The target was an anti-sigma factor antagonist from the PVC group of bacteria.

Target sequence: MKIEVRNESGVAIIKPDGRMDFNALSEFTGALNRSIQEGANKILIDFSSLEYMSSAGIRALMEGMKRLEPRHGVMAFCDLHPQIKELFEVVQLNKIFPIYSSEFEALDALMS

Starting antibody Fv, numbered sequentially along its heavy (H:) and light (L:) chains: VH: EVQLVESGGGLVQPKGSLKLSCAASGFDFSNYGMNWVRQAPGKGLEWVARITNKLLGIVTYYADSVKDRFTISRDDSQSMLYLQMNNLKTEDTAMYYCVRALFAYWGQGTSVTVSS VL: DIQMTQSPASLSASVGETVTITCRASGNIGNDLAWFQQKQGKSPQLLVYNADKLFDGVPSRFSGSGSGTQYSLKINSLQPEDFGSYYCQHIYGGKATFGGGTKLEIK

Structure prediction before any mutation:
């Protein structure tokens, strides 16, 4: 799995490419934790190239959110494939995290 | 789907006041910052003011040309953006646009003419 | 404050030609630059954001490029509907600044 990390207008954008199975989770968790540790308060996760996520992946997102809460940070998502969007709805992550249809819509809201 | 509709423009004398309104629909207004942009007849675009969303603390910013004369405000419960314009000058004559955050969505504008 | 200098101020070209419009900033703007098209009597429309990212629904014949202080909008294979005015824009410190505009006329 390949992970792209960039910064756009004060928003850290993390884009995993491929499958987030058990073996790939540590790479994603590492990228997420490094961005938070480096002081990112606004994190956008671009799922446009993510095909699969495990329950361990979901726990990693929740732990990242808990690390952002004390400094009023935000974790948001964009471009969810239908199967990932359905997973978010089943476990009600869509009630916890902002989800946007595109990177632009996310930046438009996060940079407001 | 996203709609921004300006109103309140008109003819006003120098040193007069005018309040512009923008009605927003088709999106969750409280999640987005808003701008006013103006365009004098035959001229280019000039940004006027910005107000951030609730998450960012509802902070205001102004162009130097309007600072201390114009006040941007919002009513999230009514999905309304406002521009209070005081001590108007002839150089404030322009079409005024209501614009969402990163400038992808614009209203059709409302015309303000400041003339004796 | 950052000043945005846009050139040329006006440009005439034929359908099918490739044109380039430039925008120069008085200081480094970190790719926080957008391009807009405004047709006669209409509101502006976003073409490019963050210097080189094409906004949804914009034809692929438009492209943005540049870094630091110098940025360009390129229109390949110019179409009749492309005539109008073009503006660059920078957002910094909560404020926004537009370039002076380029009027593109189709021969």
């Amino acid at each position: 799995m390949k992970i792209e990390v960039r910064n756009e207008s004060g928003v850290a954008i993390i884009k995993p490419d491929g499958r987030m199975d058990f073996n790939a989770l540590s790479e994603f968790t590492g990228a997420l934790n490094r961005s938070i540790q480096e002081g990112a308060n606004k994190i956008l996760i671009d799922f446009s190239s993510l095909e699969y996520m495990s329950s361990a992946g979901i726990r990693a997102l929740m732990e990242g959110m808990k690390r952002l809460e004390p400094r009023h940070g935000v974790m948001a998502f964009c471009d969810l494939h239908p199967q990932i969007k359905e997973l978010f709805e089943v476990v009600q992550l869509n009630k916890i995290f902002p989800i946007y249809s595109s990177e632009f819509e996310a930046l438009d809201a996060l940079m407001s | 789907e996203v709609q921004l509709v300006e109103s309140g423009g008109g003819l006003v004398q120098p040193k007069g006041s005018l309040k512009l309104s923008c009605a927003a629909s088709g999106f969750d207004f409280s999640n987005y910052g808003m701008n006013w942009v103006r365009q004098a007849p035959g001229k280019g675009l000039e940004w006027v003011a910005r107000i951030t969303n609730k998450l960012l603390g509802i902070v205001t910013y102004y162009a130097d040309s309007v600072k201390d004369r114009f006040t941007i405000s919002r009513d999230d419960s009514q999905s309304m953006l406002y521009l209070q314009m005081n001590n108007l000058k002839t150089e404030d004559t322009a079409m005024y646009y209501c614009v969402r955050a990163l400038f992808a969505y614009w209203g059709q504008g409302t015309s303000v003419t400041v003339s004796s | 404050d950052i000043q945005m200098t846009q050139s040329p101020a006006s440009l005439s070209a034929s359908v099918g030609e490739t044109v380039t419009i430039t925008c120069r900033a008085s200081g480094n703007i970190g790719n926080d630059l957008a391009w807009f098209q405004q047709k006669q009597g209409k509101s502006p429309q976003l073409l490019v954001y963050n210097a080189d990212k094409l906004f949804d629904g914009v034809p692929s014949r438009f492209s943005g490029s540049g870094s630091g202080t110098q940025y360009s909008l390129k229109i390949n294979s110019l179409q009749p509907e492309d005539f109008g005015s073009y503006y660059c824009q920078h957002i910094y410190g909560g404020k926004a600044t537009f370039g002076g505009g380029t009027k593109l006329e189709i021969k």

Every structure and binding effect described here was predicted by computation, not measured.

For the first design, H:Tyr32Ser + L:Lys53Asp, the prediction was essentially unchanged binding, and the starting design was retained. In CDR-H1, the tyrosine had rested against Asp108 and Ala109 of the target (whose residues carry no prefix), whereas serine hydrogen-bonded to Asp108. In CDR-L2, the charge reversal removed a salt bridge to Glu8 and exchanged a like-charge neighbour, Arg6, for another, Glu103. Gains and losses may have cancelled.

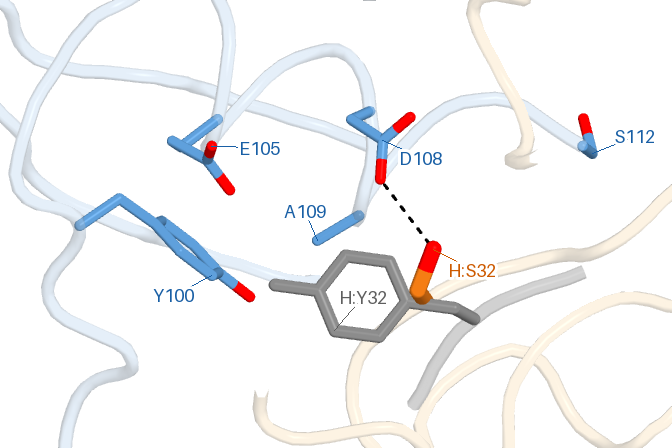
H:Tyr32Ser beside target Glu105, Asp108 and Ala109, with the old side chain in gray, the new in orange and target residues in blue. In every panel, a dashed line is a polar contact in that particular model; only those that persist from model to model count as bonds in the text.

The H:Tyr32Gln + H:Ala104Leu variant was predicted to bind far less tightly than the starting design and was discarded. It could not be placed reliably on the target, so its contacts were unknown. The mutations removed the ring lying against Asp108 and Ala109 and enlarged a CDR-H3 alanine touching Phe104, where space may have been limited.

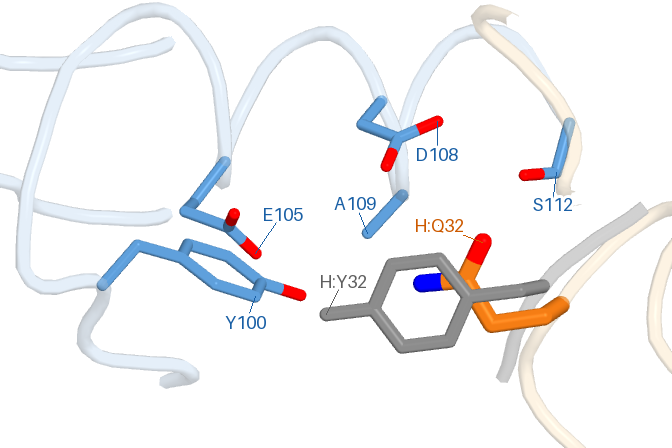
H:Tyr32Gln laid onto the earlier design's pose, near target Glu105, Asp108 and Ala109.

H:Ala101Gly + H:Leu102Met appeared to leave computed affinity much higher, and this became the best design so far. Within CDR-H3, glycine gave up most of the alanine's contact with Asp108. Methionine preserved the leucine's packing against helical Phe104, Leu107 and Asp108, and its backbone hydrogen bond to Asp108. New hydrogen bonds joined the backbones of H:Gly33 and Ser112, the last target residue, and linked L:Asn50 to Ser9. A more flexible loop and an unbranched hydrophobic side chain may have fitted the helix better, although their contributions could not be separated.

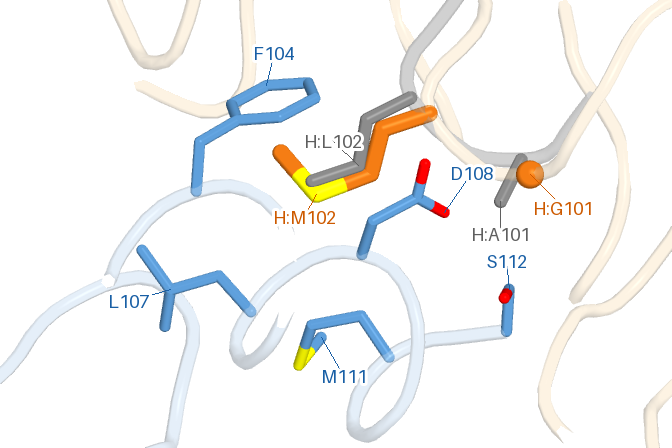
H:Ala101Gly + H:Leu102Met with target Phe104, Leu107 and Asp108.

When H:Gly33Leu + H:Ala104Val was introduced into this new design, predicted affinity fell sharply, and the pair was dropped. No dependable model of the complex emerged. H:Gly33 had bonded to Ser112 through its backbone and H:Ala104 had touched Phe104, so branched side chains could have crowded either close approach.

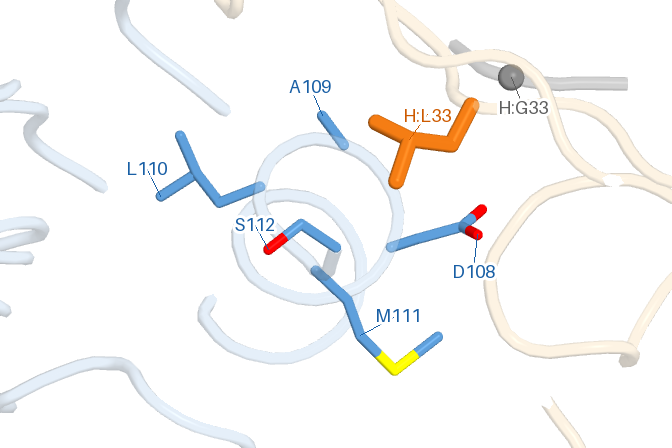
H:Gly33Leu with target Ala109, Met111 and Ser112.

The prediction for H:Tyr32Leu + H:Arg100Lys was weaker binding, and neither mutation was kept. In the best design so far, the tyrosine hydrogen-bonded to both the side chain and backbone of Glu105, besides touching Asp108 and Ala109; leucine retained only the Asp108 contact. The CDR-H3 arginine had formed salt bridges to Glu105 and Asp108, but lysine reached only Asp108. Both residues thus let go of Glu105, suggesting that the tyrosine hydroxyl and the broad guanidinium group suited this acidic face.

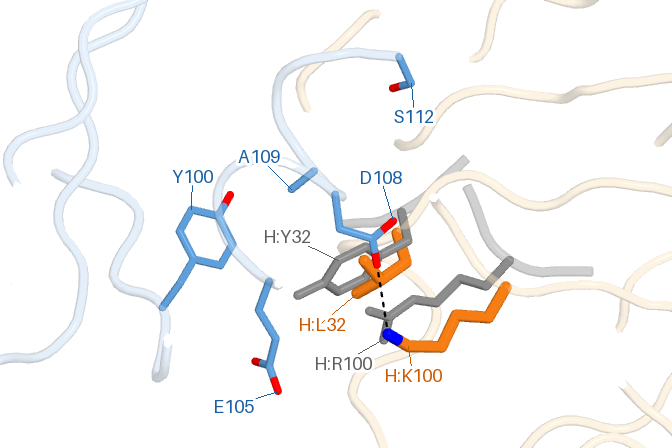
H:Tyr32Leu + H:Arg100Lys with target Glu105, Asp108 and Ala109.

The modelled complex with H:Gly33Leu + H:Leu56Ile was less tight than that of the best design so far, and the variant was set aside. H:Leu33 packed against Ala109 and Met111, while H:Ile56 in CDR-H2 added Leu110 to the existing Ser112 contact. However, the glycine's hydrogen bonds to Ser112 disappeared, as did those from H:Asn53 to Ser112 and H:Arg50 to Met111. The extra packing apparently did not compensate for these polar losses.

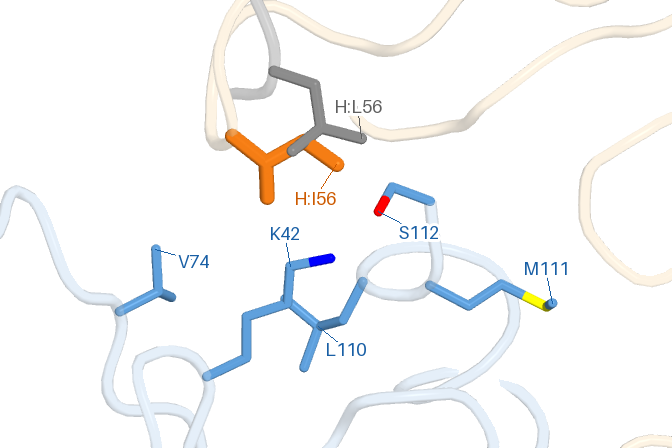
H:Leu56Ile with target Leu110, Met111 and Ser112.

H:Leu56Phe + H:Arg100Phe seemed to leave predicted affinity far lower and was not pursued. The binding arrangement was too uncertain to interpret. One ring replaced a leucine touching Ser112, and the other removed the charge that had paired with Glu105 and Asp108, a plausible but unisolated cause.

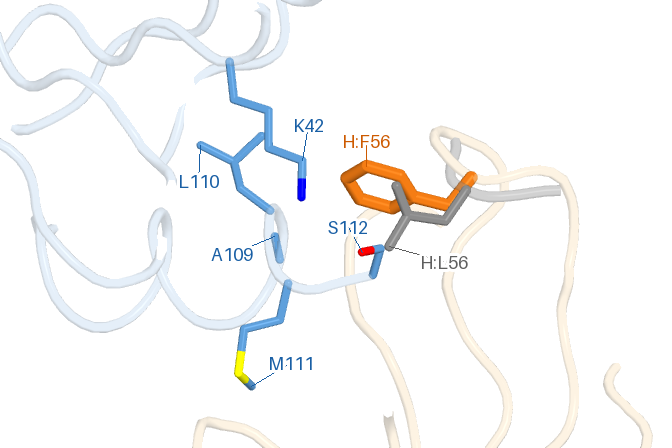
H:Leu56Phe with target Leu110, Met111 and Ser112.

With H:Thr52Asn + L:Asn50Leu in the binder, computed affinity held roughly steady, and the best design so far stood. Position H:52 only grazed Ser112 with either side chain. In CDR-L2, leucine replaced hydrogen bonds to Glu8 and Ser9 with packing against Glu8, which suggested that those bonds were dispensable.

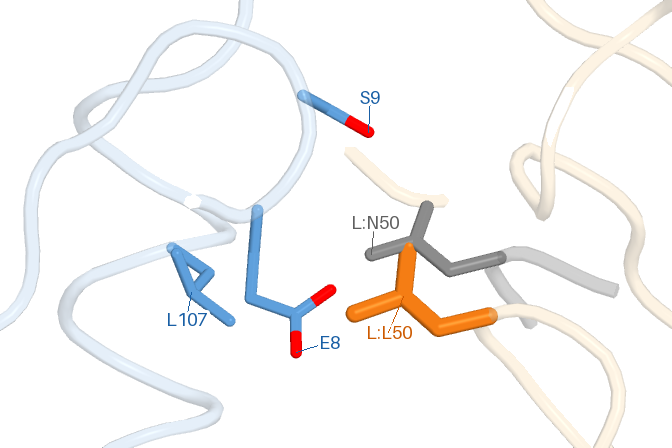
L:Asn50Leu with target Glu8, Ser9 and Leu107.

For H:Gly33Arg + H:Arg50Lys, binding was predicted to decline, and the pair was rejected. H:Arg33 touched Met111 and Ser112 and took over the hydrogen bond to the Met111 backbone, while H:Lys50 in CDR-H2 bonded to the Ser112 backbone instead. Yet the glycine's bonds to Ser112 were lost, along with the hold of H:Asn53 on that residue. As with leucine, a side chain at H:33 may have displaced the target's tail.

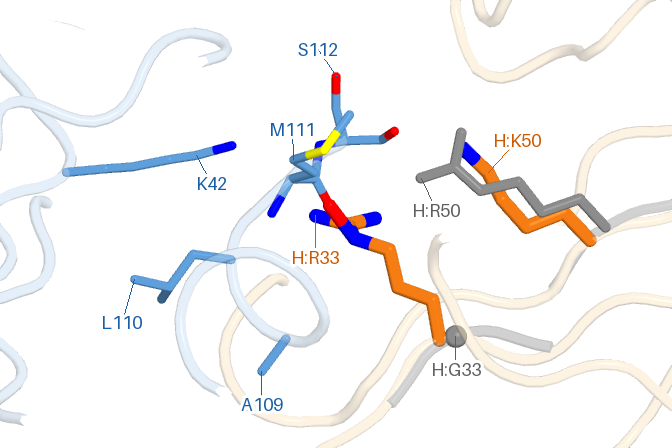
H:Gly33Arg + H:Arg50Lys with target Met111 and Ser112.

The H:Ile51Gln + L:Asn31Asp variant was computed to bind more tightly than the best design so far, and replaced it. Position H:51 in CDR-H2 scarcely reached Ser112 before or after, and L:31 in CDR-L1 made no persistent target contact. Nearby, H:Leu55 gained packing against Leu110, while H:Arg50 lost its bond to Met111. These contacts did not clearly explain the gain, which may have been indirect.

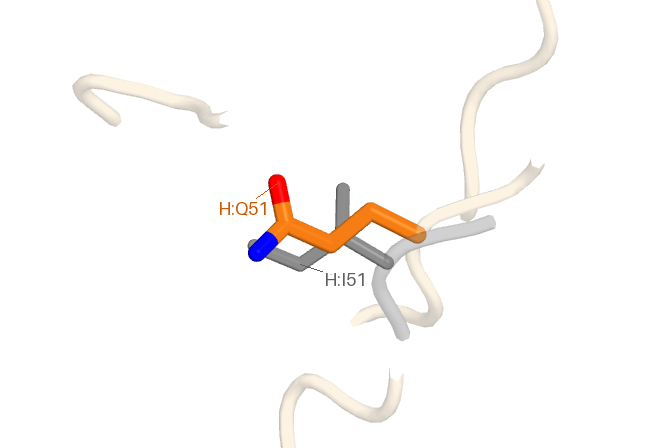
H:Ile51Gln, with no target residue close enough to be drawn.

On this background, H:Tyr32Gln + H:Thr52Leu appeared to leave modelled affinity much lower and was discarded. Glutamine touched only Ala109, forfeiting the hydrogen bonds to Glu105 and the packing against Asp108. H:Leu52 remained as marginal to Ser112 as the threonine, and H:Leu55 lost Leu110. The missing tyrosine seemed the likelier cause, although the earlier serine design, which bonded to Asp108, had tolerated its absence.

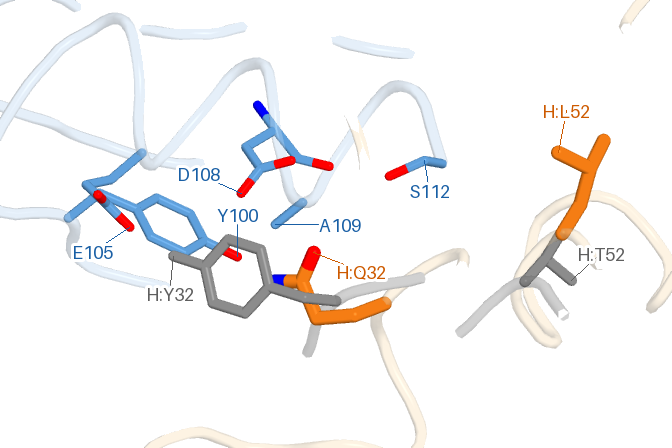
H:Tyr32Gln + H:Thr52Leu with target Glu105, Asp108, Ala109 and Ser112.

When H:Gly101Gln + H:Met102Leu was introduced, predicted affinity dropped steeply, so glycine and methionine stayed. Glutamine packed against Asp108 and bonded to the Met111 backbone, and leucine kept the methionine's contacts while adding Met111. However, H:Gly33 and H:Asn53 lost their backbone-to-backbone bonds with Ser112, and H:Tyr32 lost its bond to the Glu105 backbone. Bulk at H:101 may have shifted the helix, although the return to leucine could also have contributed.

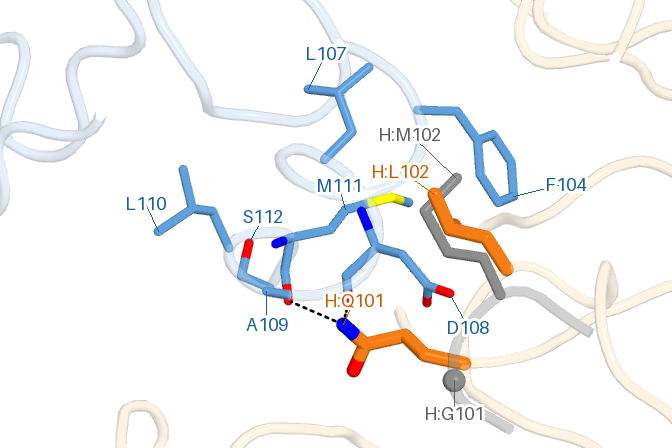
H:Gly101Gln + H:Met102Leu with target Phe104, Leu107, Asp108 and Met111.

The prediction for H:Arg100Asn + L:Tyr49Ile was far weaker binding, and it was not carried forward. No trustworthy bound structure was obtained. Short, neutral asparagine could not reproduce the salt bridges to Glu105 and Asp108, and isoleucine removed a framework ring that had lain against Phe104; either loss could have mattered.

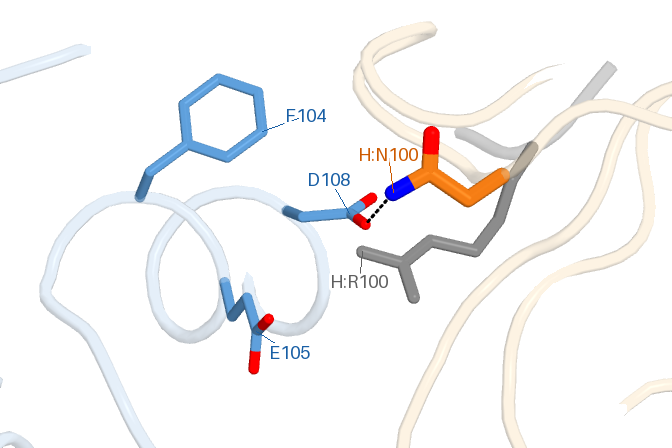
H:Arg100Asn with target Phe104, Glu105 and Asp108.

The complex with H:Asn31Asp + L:Asp32Arg was predicted to be tighter than that of the best design so far, and both mutations were adopted. In CDR-H1, asparagine had only brushed Tyr100 and Ala109, whereas aspartate hydrogen-bonded to Tyr100, a natural pairing of carboxylate and hydroxyl. In CDR-L1, arginine gave up a hydrogen bond to Ser9 and laid its long side chain against Met111. Either new contact could have supplied the gain.

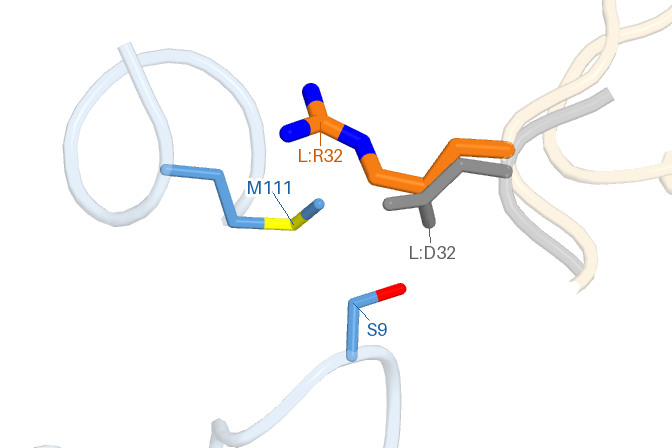
L:Asp32Arg with target Ser9 and Met111.

H:Tyr105Thr + L:Phe55Trp seemed to leave computed affinity far lower and was rejected. Threonine, much shorter than the CDR-H3 tyrosine, lost the hydrogen bond to Glu105 and made no lasting contact. Tryptophan in CDR-L2 still packed against Phe104, but the H:Asp31 bond to Tyr100, the H:Tyr32 bond to the Glu105 backbone and the H:Leu55 contact with Leu110 all disappeared. The lost anchor or the larger ring may have unsettled the wider interface.

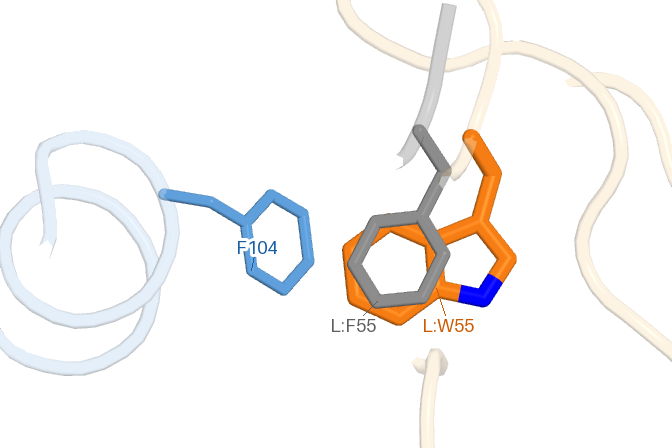
L:Phe55Trp with target Phe104.

The best design overall carried H:Asn31Asp + H:Ile51Gln + H:Ala101Gly + H:Leu102Met + L:Asn31Asp + L:Asp32Arg. It was predicted to bind far better than the starting design, with a confidently modelled interface.

Final sequence: VH: EVQLVESGGGLVQPKGSLKLSCAASGFDFSDYGMNWVRQAPGKGLEWVARQTNKLLGIVTYYADSVKDRFTISRDDSQSMLYLQMNNLKTEDTAMYYCVRGMFAYWGQGTSVTVSS VL: DIQMTQSPASLSASVGETVTITCRASGNIGDRLAWFQQKQGKSPQLLVYNADKLFDGVPSRFSGSGSGTQYSLKINSLQPEDFGSYYCQHIYGGKATFGGGTKLEIK

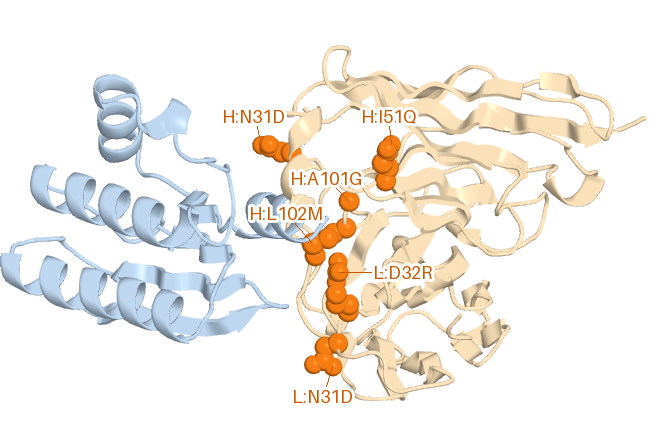
The whole final complex, with the target in pale blue, the binder in pale orange and side chains that differ from the start as orange spheres.

The predictions favoured a binder that gripped the target's final helix and tail, although paired mutations left each individual preference an inference. The hydrophobic face at Phe104 and Leu107 suited a flexible methionine at H:102 beside a glycine at H:101, with H:Ala104, L:Leu46, L:Tyr49 and L:Phe55 enclosing Phe104. Acidic Glu105 and Asp108 called for arginine at H:100 and hydrogen-bonding tyrosines at H:32 and H:105. The tail was held through the backbones of H:Gly33 and H:Asn53, with H:Leu55, H:Leu56 and L:Arg32 packing around Leu110 to Ser112, while H:Asp31 engaged Tyr100. The light-chain bonds to Glu8 and Ser9 appeared more expendable. The predictions argued against replacing H:Arg100, giving up the bonds to Glu105, or placing bulky residues at H:33, H:101 or H:104; at H:33 and H:101, added contacts came at the expense of backbone hydrogen bonds to Ser112.